Q: The target is a probable nicotinate-nucleotide adenylyltransferase from the Nitrospinae/Tectomicrobia group, and the binder is a 75-residue minibinder.

Target sequence: MRNSRKNQGERLRVGILGGTFNPIHYGHLRSAEEVRKALLLDEIRFVPSALPPHKSQDEVASAADRLEMVRIALEDYPAYVCDPVEVERGGLSYTLDTWEELTRGASDDNNMFFIIGADAFLELGTWHKPKEVLNAVDFAVTLRGNQHSSAYLEALLRVIQEIEPGYCMGKCLKEAEFTDKKRVIKFVPITEVDISATRIRQHIKESYSIRHLLPREVELFIIRRRLYGHSGTVC

Starting binder: SIEELVEEGKEAAKKILPAFASYVKSQLKEMKSAEEIDKFLDKNIKALYIHGPAFGLLEVADELIDFAEEQIAKL

Predicted starting complex, target first:
């Protein structure tokens, strides 16, 4: 069993997937699995946010409900773990705080990666302490559609270097490296799946089906809890 | 290049997805209740989205959903 061999002295390779998960859906699960395979990770930790900083509260399910939907979605997949660290901490969630808690300060061996989409990563300069983030955190940046052209990757590198000039592009354009700090940013192409939490919530508001956009037990939970204005009628 | 990897994935999907679809349909044909069909479909759609080849994924998902509805209608 894979985890038993890892428990005997091998270090786990772990991806950390933060998000609101409002709700979790097959787009999230697909992206997680593609990163897991691309980087040979043993585990993906799904970390629901406590207080989403960019959404109105009347469109966001409670942190407890979002956490439970994630737990339900992951039930059959032992490589996927729901981690409540941000929900239990409460308040605004900062990448450095979450990273420190999950790594317990031991991050020099490149076994842990913070997973993020390229569009969100381009806004890194607006984050809390972005230079400290780039000095402490290893990333897996997911690339959708045409985000993996050489021009796009060079633009990503320029944003990175504006914050931390110590980063350089690797030979095969699959990663950027900050050798002095032993940091790495992996660029990971993923499948563009046309499923979004916003569209799911809109379907519910308009009484359209959400069947097969997310796991059935998550759908049943949404219905039972009447989330997002759901009528509560089971199909 | 990353673009070349995307094209190789498309060619692999052309072989794997039809076989997966045929297997799932063959199992659905043998099922005797809507509950059995729905549970099997839900499990395989989840597996398809998470583990399946990328290109053609959504079309195969729609195909299997339609087929399962047809089997339920025959009950």
């Amino acid at each position: 069993m894979r985890n038993s061999r890892k428990n005997q002295g091998e270090r786990l390779r772990v991806g950390i997937l933060g998000g609101t998960f409002n709700p979790i859906h097959y787009g999230h699960l697909r992206s997680a699995e593609e990163v897991r395979k691309a980087l040979l990770l043993d585990e993906i930790r799904f970390v629901p946010s406590a207080l989403p900083p960019h959404k109105s509260q009347d469109e966001v399910a409670s942190a407890a409900d979002r956490l439970e939907m994630v737990r339900i979605a992951l039930e059959d997949y032992p490589a996927y773990v729901c981690d409540p660290v941000e929900v239990e901490r409460g308040g605004l969630s900062y990448t450095l705080d979450t990273w420190e808690e999950l790594t317990r300060g031991a991050s020099d061996d490149n076994n842990m990666f913070f997973i993020i989409g390229a569009d969100a990563f381009l806004e890194l300069g607006t984050w809390h302490k972005p230079k400290e983030v780039l000095n402490a955190v290893d990333f897996a940046v997911t690339l959708r559609g045409n985000q993996h052209s050489s021009a796009y990757l060079e633009a990503l590198l320029r944003v990175i270097q504006e914050i931390e000039p110590g980063y350089c592009m690797g030979k095969c354009l699959k990663e950027a490296e900050f050798t002095d700090k032993k940091r790495v940013i992996k660029f990971v192409p993923i499948t563009e799946v046309d499923i979004s939490a916003t569209r799911i919530r809109q379907h519910i508001k308009e009484s359209y089906s959400i069947r097969h956009l997310l796991p059935r037990e998550v759908e049943l939970f949404i219905i039972r809890r009447r989330l997002y204005g759901h009528s509560g009628t089971v199909c | 290049s990353i673009e070349e990897l995307v094209e190789e994935g498309k060619e692999a999907a052309k072989k794997i997805l039809p076989a997966f679809a045929s297997y799932v349909k063959s199992q659905l044909k043998e099922m005797k209740s809507a509950e059995e069909i729905d549970k099997f479909l839900d499990k395989n759609i989840k597996a398809l989205y998470i583990h399946g080849p990328a290109f053609g994924l959504l079309e195969v998902a729609d195909e299997l959903i339609d087929f399962a509805e047809e089997q339920i209608a025959k009950l």

Where do they meet?

A: The target offers a helical surface including Tyr26, Arg30 and Glu33, with Tyr77 nearby, and loop stretches at Thr191 to Ile195 and around Arg211 and His212. The binder engages it mainly through helix 2 and the following loop. All structures and binding outcomes here are computed predictions, not measurements.

Q: With the starting binder as the baseline, what comes of lysine in place of Leu41 and phenylalanine in place of Leu48?

A: Predicted binding is much weaker. In the baseline's helix 2, Leu41 rests against target His212 and Leu48 grazes target Arg30. The new design has no reliable placement. A charge may suit position 41 poorly, but either replacement could be responsible.

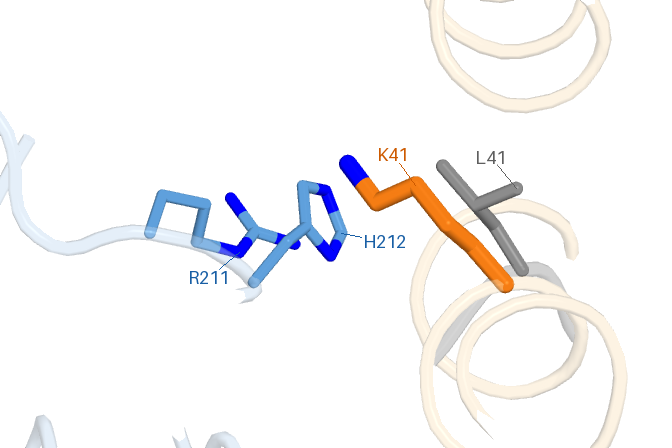
Lysine (orange) in place of Leu41 (gray), with target Arg211 and His212 in blue. In every panel, a dashed line is a polar contact in that particular model; the text counts only contacts that most of the models share.

Q: And asparagine in place of Asp42, with alanine in place of Asn44?

A: The pair is predicted to be neutral, so the baseline stays. Asn42 loses aspartate's salt bridge to target Arg211 but still touches target Arg216, while position 44, also in helix 2, makes no lasting contact either way. That bridge seems dispensable here.

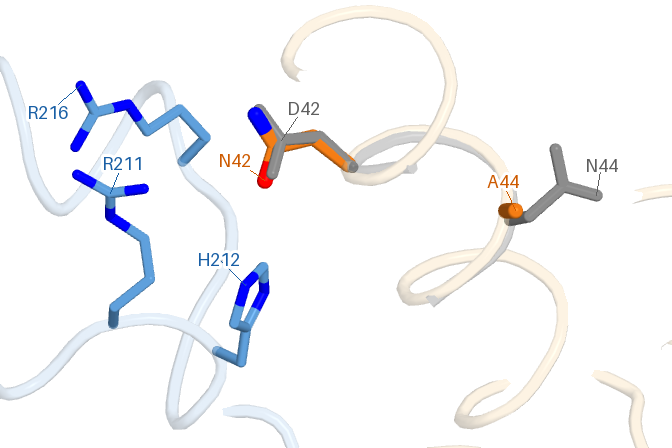
Asparagine in place of Asp42 and alanine in place of Asn44, with target Arg211, His212 and Arg216.

Q: What about glutamine in place of Glu3 and valine in place of Lys46?

A: This is predicted to be strongly deleterious. Glu3 in helix 1 only brushes the target, whereas Lys46 in helix 2 lies against target Tyr26 and Tyr77 and hydrogen-bonds to the backbone of target Ala73. No trustworthy complex emerges, possibly because valine lacks lysine's reach and amino group.

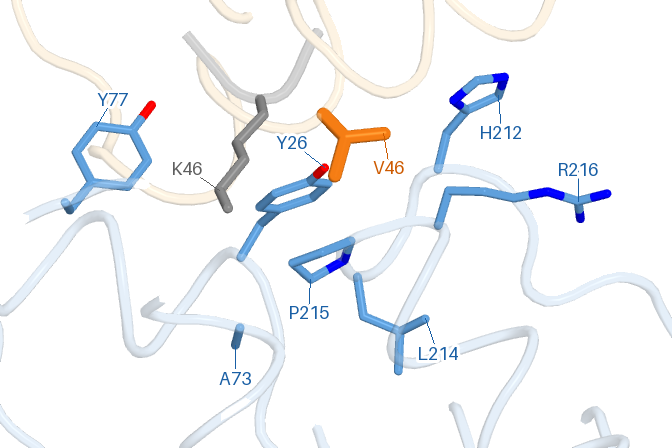
Valine in place of Lys46, with target Tyr26, Ala73 and Tyr77.

Q: How does tryptophan in place of Leu48 fare with methionine in place of Tyr49?

A: Predicted binding is stronger, and this design becomes the baseline. Trp48, like leucine, only skims target Arg30. Met49 keeps the contact with target Tyr26 and the backbone hydrogen bond to Arg30, but gives up target Val193 and Ile195. Binder Leu57 and Leu58 in helix 3 take those over, and binder Asp62 reaches target His212. Binder Leu41 and His51 lose some contacts. A slimmer residue at 49 may let helix 3 settle closer, though neither replacement can be credited alone.

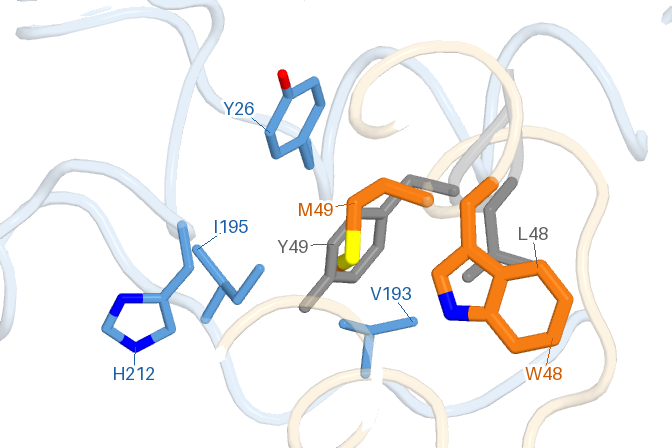
Tryptophan in place of Leu48 and methionine in place of Tyr49, with target Tyr26, Val193 and Ile195.

Q: What of asparagine in place of Ile45 and aspartate in place of Leu57?

A: Predicted binding weakens sharply. Ile45 in helix 2 currently touches target Tyr26, and Leu57 meets target Arg30 and Val193. The design cannot be placed with confidence, plausibly because polar groups are costly to bury where hydrocarbon sits.

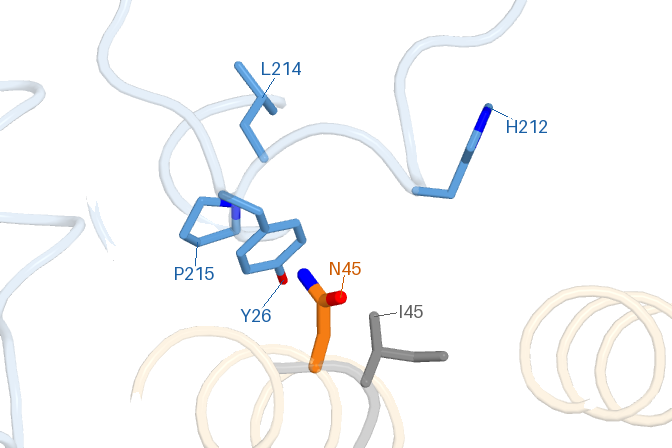
Asparagine in place of Ile45, with target Tyr26 and His212.

Q: And glutamine in place of Lys46, alone?

A: It is predicted to be highly deleterious, leaving no dependable binding arrangement. Lysine runs along target Tyr26, Tyr77 and Pro215 to reach the Ala73 backbone. Glutamine can donate hydrogen bonds but is shorter and uncharged, suggesting that length, charge or both matter.

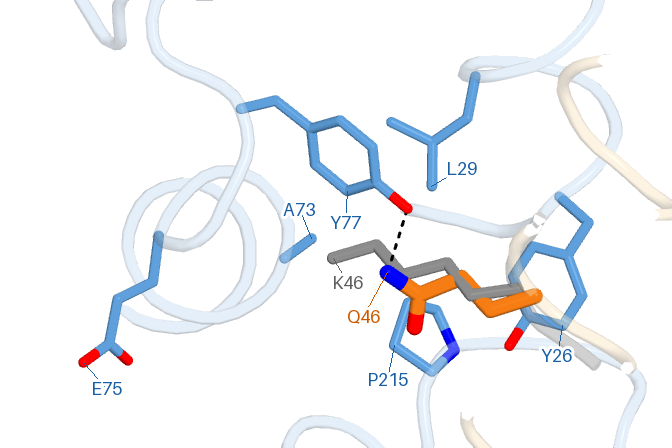
Glutamine in place of Lys46, with target Tyr26, Ala73, Tyr77 and Pro215.

Q: What happens with tyrosine in place of Ile50 and tryptophan in place of Gly52?

A: Predicted binding is far weaker. Ile50 in helix 2 nestles among target Leu29, Glu33 and Tyr77, and the backbone of loop residue Gly52 hydrogen-bonds to target Arg30. The new contacts are uncertain, but either aromatic ring could crowd this surface.

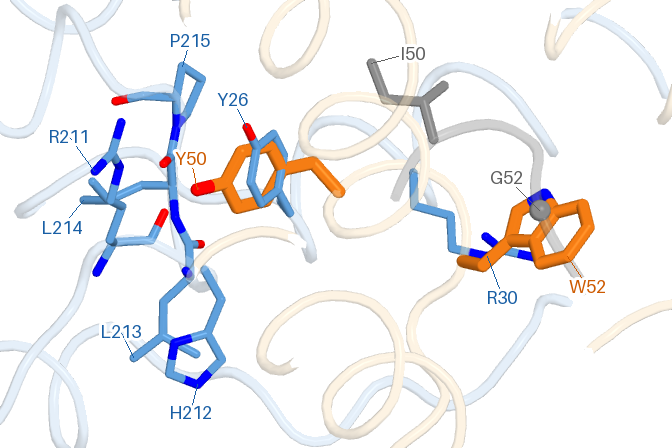
Tyrosine in place of Ile50 and tryptophan in place of Gly52, with target Tyr26 and Arg30.

Q: And isoleucine in place of Leu57, with arginine in place of Asp62?

A: Together they are predicted to be beneficial, and both enter the baseline. Ile57 touches target Arg30 and Val193 more lightly than leucine does, Arg62 keeps the contact with target His212, and binder Leu58 gains target Asp194. A more positive helix 3 may suit that acidic residue, but the two effects cannot be separated.

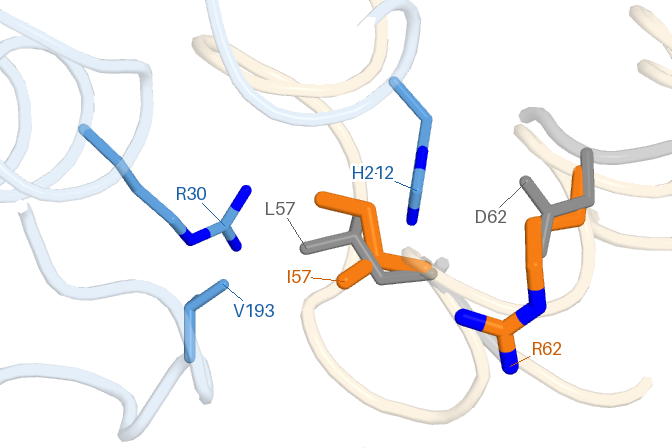
Isoleucine in place of Leu57 and arginine in place of Asp62, with target Arg30, Val193 and His212.

Q: What about asparagine in place of His51 and alanine in place of Leu58?

A: This design has much weaker predicted binding and no credible docking. In the baseline, His51 at the end of helix 2 leans on target Glu33 and hydrogen-bonds to target Tyr77, while Leu58 covers target Asp194 and Ile195. The smaller side chains may fall short of either patch.

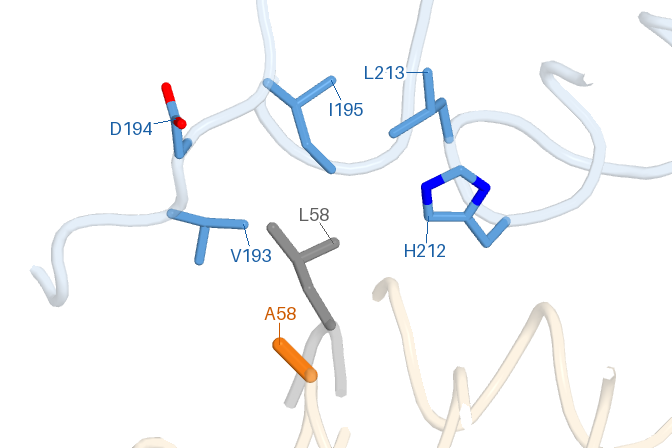
Alanine in place of Leu58, with target Val193, Asp194 and Ile195.

Q: How does valine in place of Ala54 do?

A: It is predicted to be strongly deleterious. Ala54 sits in the binder's loop against target Thr191, and with valine the binder's position becomes uncertain. A branched side chain probably crowds this spot or strains the loop.

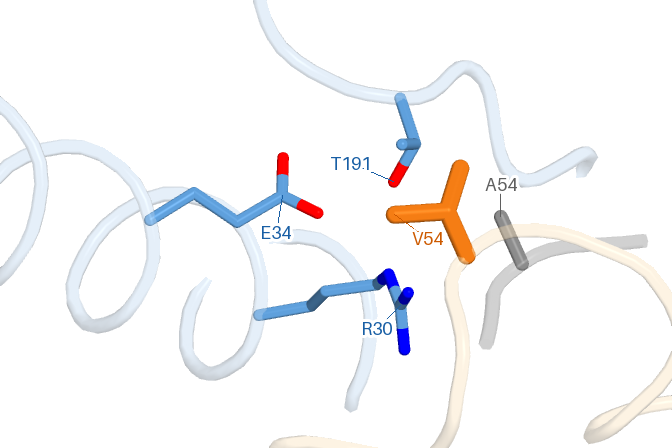
Valine in place of Ala54, with target Arg30, Glu34 and Thr191.

Q: And glutamine in place of Leu41, with tyrosine in place of Pro53?

A: Predicted binding is far weaker, with no reliable complex. Leu41 now only grazes target Arg211, as Pro53 does target Arg30, so the contacts explain little. Proline's rigidity may help shape the loop.

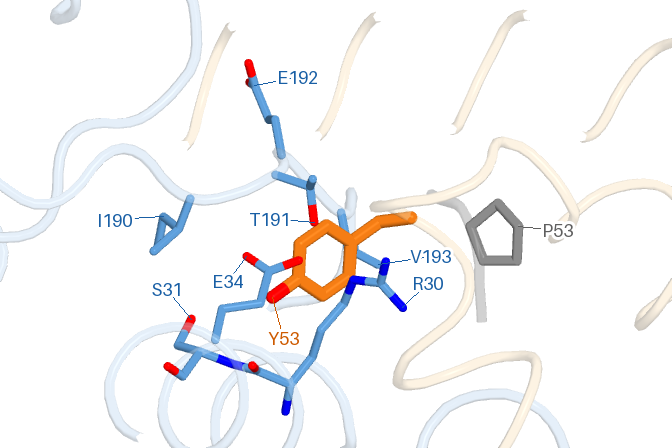
Tyrosine in place of Pro53, with target Arg30, Glu34 and Thr191.

Q: What comes of alanine in place of Lys46 and threonine in place of Ala54?

A: The pair is predicted to be very deleterious. Of lysine's partners, Ala46 keeps only target Tyr26, while Thr54 makes backbone hydrogen bonds to target Arg30 and Thr191. The binder shifts, gaining contacts through helix 1 but losing others, including the salt bridge from its Asp38 to target Arg211. New hydrogen bonds apparently need not make up for lost anchoring.

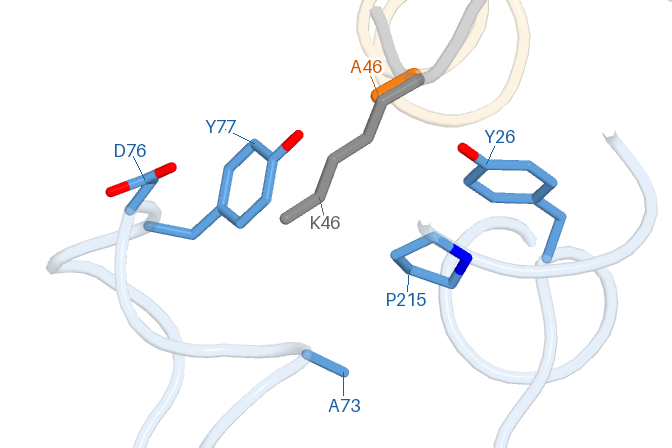
Alanine in place of Lys46, with target Tyr26, Ala73, Asp76 and Tyr77.

Q: What about tryptophan in place of Gly52 by itself?

A: Predicted binding is much weaker, so this replacement does harm even with Ile50 intact. No convincing placement remains. Glycine allows backbone angles that other residues resist and takes little room, and either property may support its hydrogen bond to target Arg30.

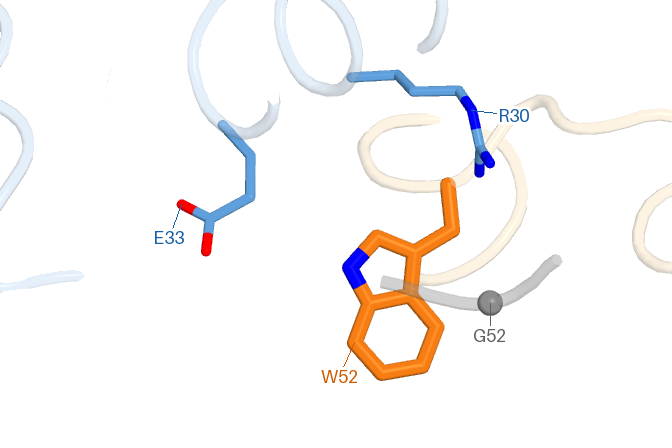
Tryptophan in place of Gly52, with target Arg30 and Glu33.

Q: And valine in place of Ile45, with glutamine in place of Ile50?

A: These are predicted to be highly deleterious, and the interface is left unresolved. Valine shortens the side chain facing target Tyr26, and glutamine brings an amide to the position beside target Leu29 and Tyr77. Either could cost hydrophobic contact.

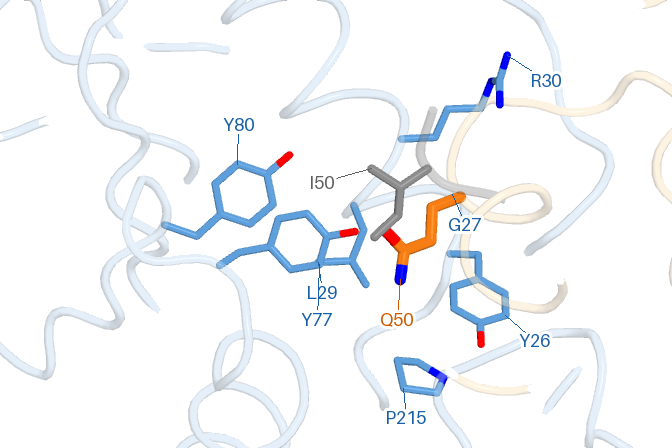
Glutamine in place of Ile50, with target Tyr26, Leu29 and Tyr77.

Q: How about alanine in place of Leu41 and tyrosine in place of His51?

A: Much weaker binding is predicted, without a well-defined complex. Since Leu41 hardly reaches the target, tyrosine may fit badly in histidine's spot by target Glu33 and Tyr77. However, every design replacing Leu41 fares poorly, so a role in the binder's own fold remains possible.

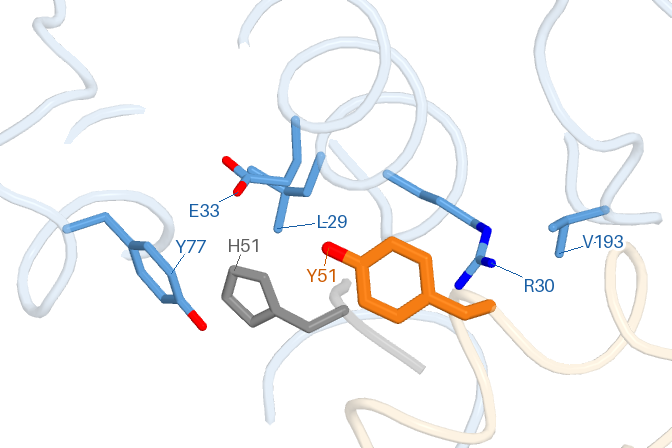
Tyrosine in place of His51, with target Arg30, Glu33 and Tyr77.

Q: What does alanine in place of Pro18 do?

A: It is predicted to be beneficial and joins the baseline. Neither residue makes a steady target contact from this spot in helix 1, and binder His51 loses its hydrogen bond to target Tyr77, so contacts do not explain the gain. Alanine may steady the helix by restoring a backbone hydrogen bond that proline cannot donate.

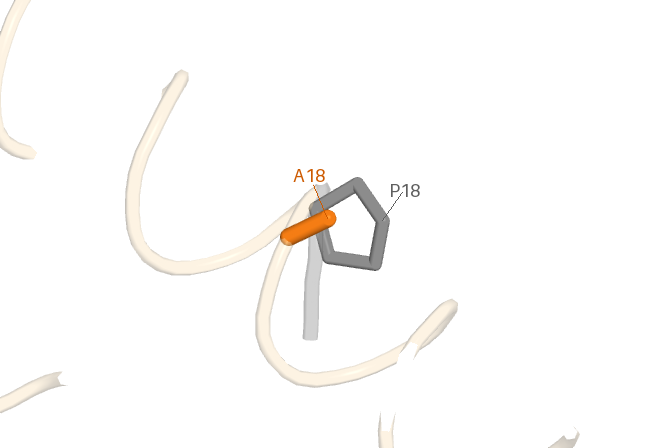
Alanine in place of Pro18, with no target residue near enough to show.

Q: And tyrosine in place of Pro53, with methionine in place of Ala61?

A: Predicted binding weakens greatly, and the binder has no assured position. Pro53 only skims target Arg30, and Ala61 in helix 3 just reaches target His212. Both designs carrying Tyr53 fare badly, which points to loop shape or crowding, though neither isolates it.

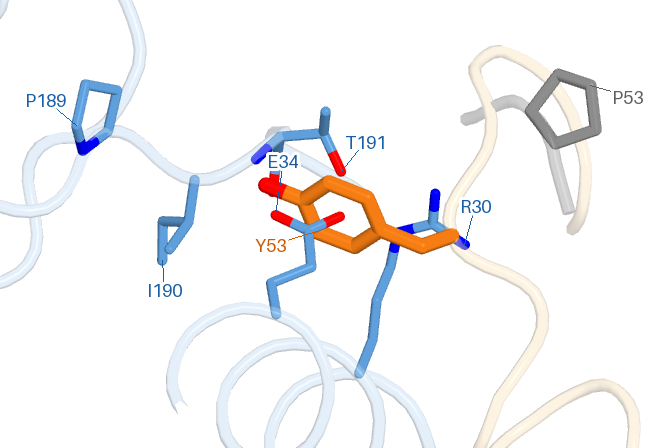
Tyrosine in place of Pro53, with target Arg30, Pro189 and Thr191.

Q: Which design comes out best overall?

A: The one carrying Ala18, Trp48, Met49, Ile57 and Arg62. Its predicted binding is far stronger than the starting binder's, and its interface is modelled with confidence.

Its sequence: SIEELVEEGKEAAKKILAAFASYVKSQLKEMKSAEEIDKFLDKNIKAWMIHGPAFGILEVARELIDFAEEQIAKL

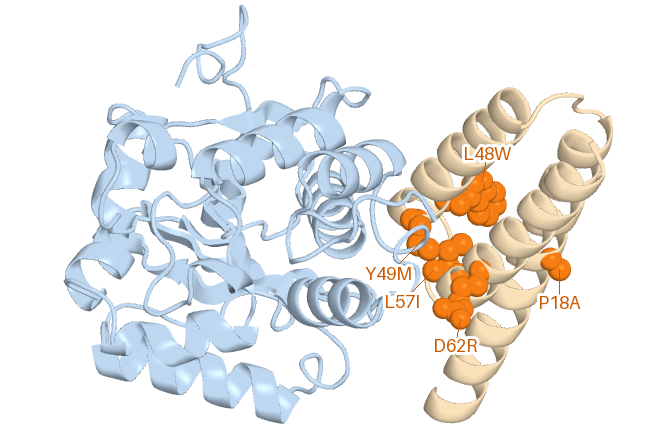
The final complex, with the target pale blue, the binder pale orange and side chains that differ from the start as orange spheres.

Q: What does this target want from a binder?

A: The predictions favor a helix 2 anchored by Lys46, whose long chain lies along target Tyr26, Tyr77 and Pro215 and whose charged tip, in the best design, reaches target Ala73 and Asp76. Around it they favor hydrophobic Ile45, Met49 and Ile50, with His51 against target Glu33. Binder Asp38 and Asp42 pair with target arginines, although the charge at 42 appears optional.

In helix 3, the favored pattern is aliphatic Ile57 and Leu58 on the target's Val193 to Ile195 stretch, with Arg62 and Ile65 at target His212. Away from the interface, alanine is preferred to proline at 18. The predictions argue against shorter, uncharged residues at 46, bulk at Gly52 and branching at Ala54. Less certainly, since the evidence comes from paired replacements, they favor keeping Pro53 and keeping polar groups out of the hydrophobic contacts.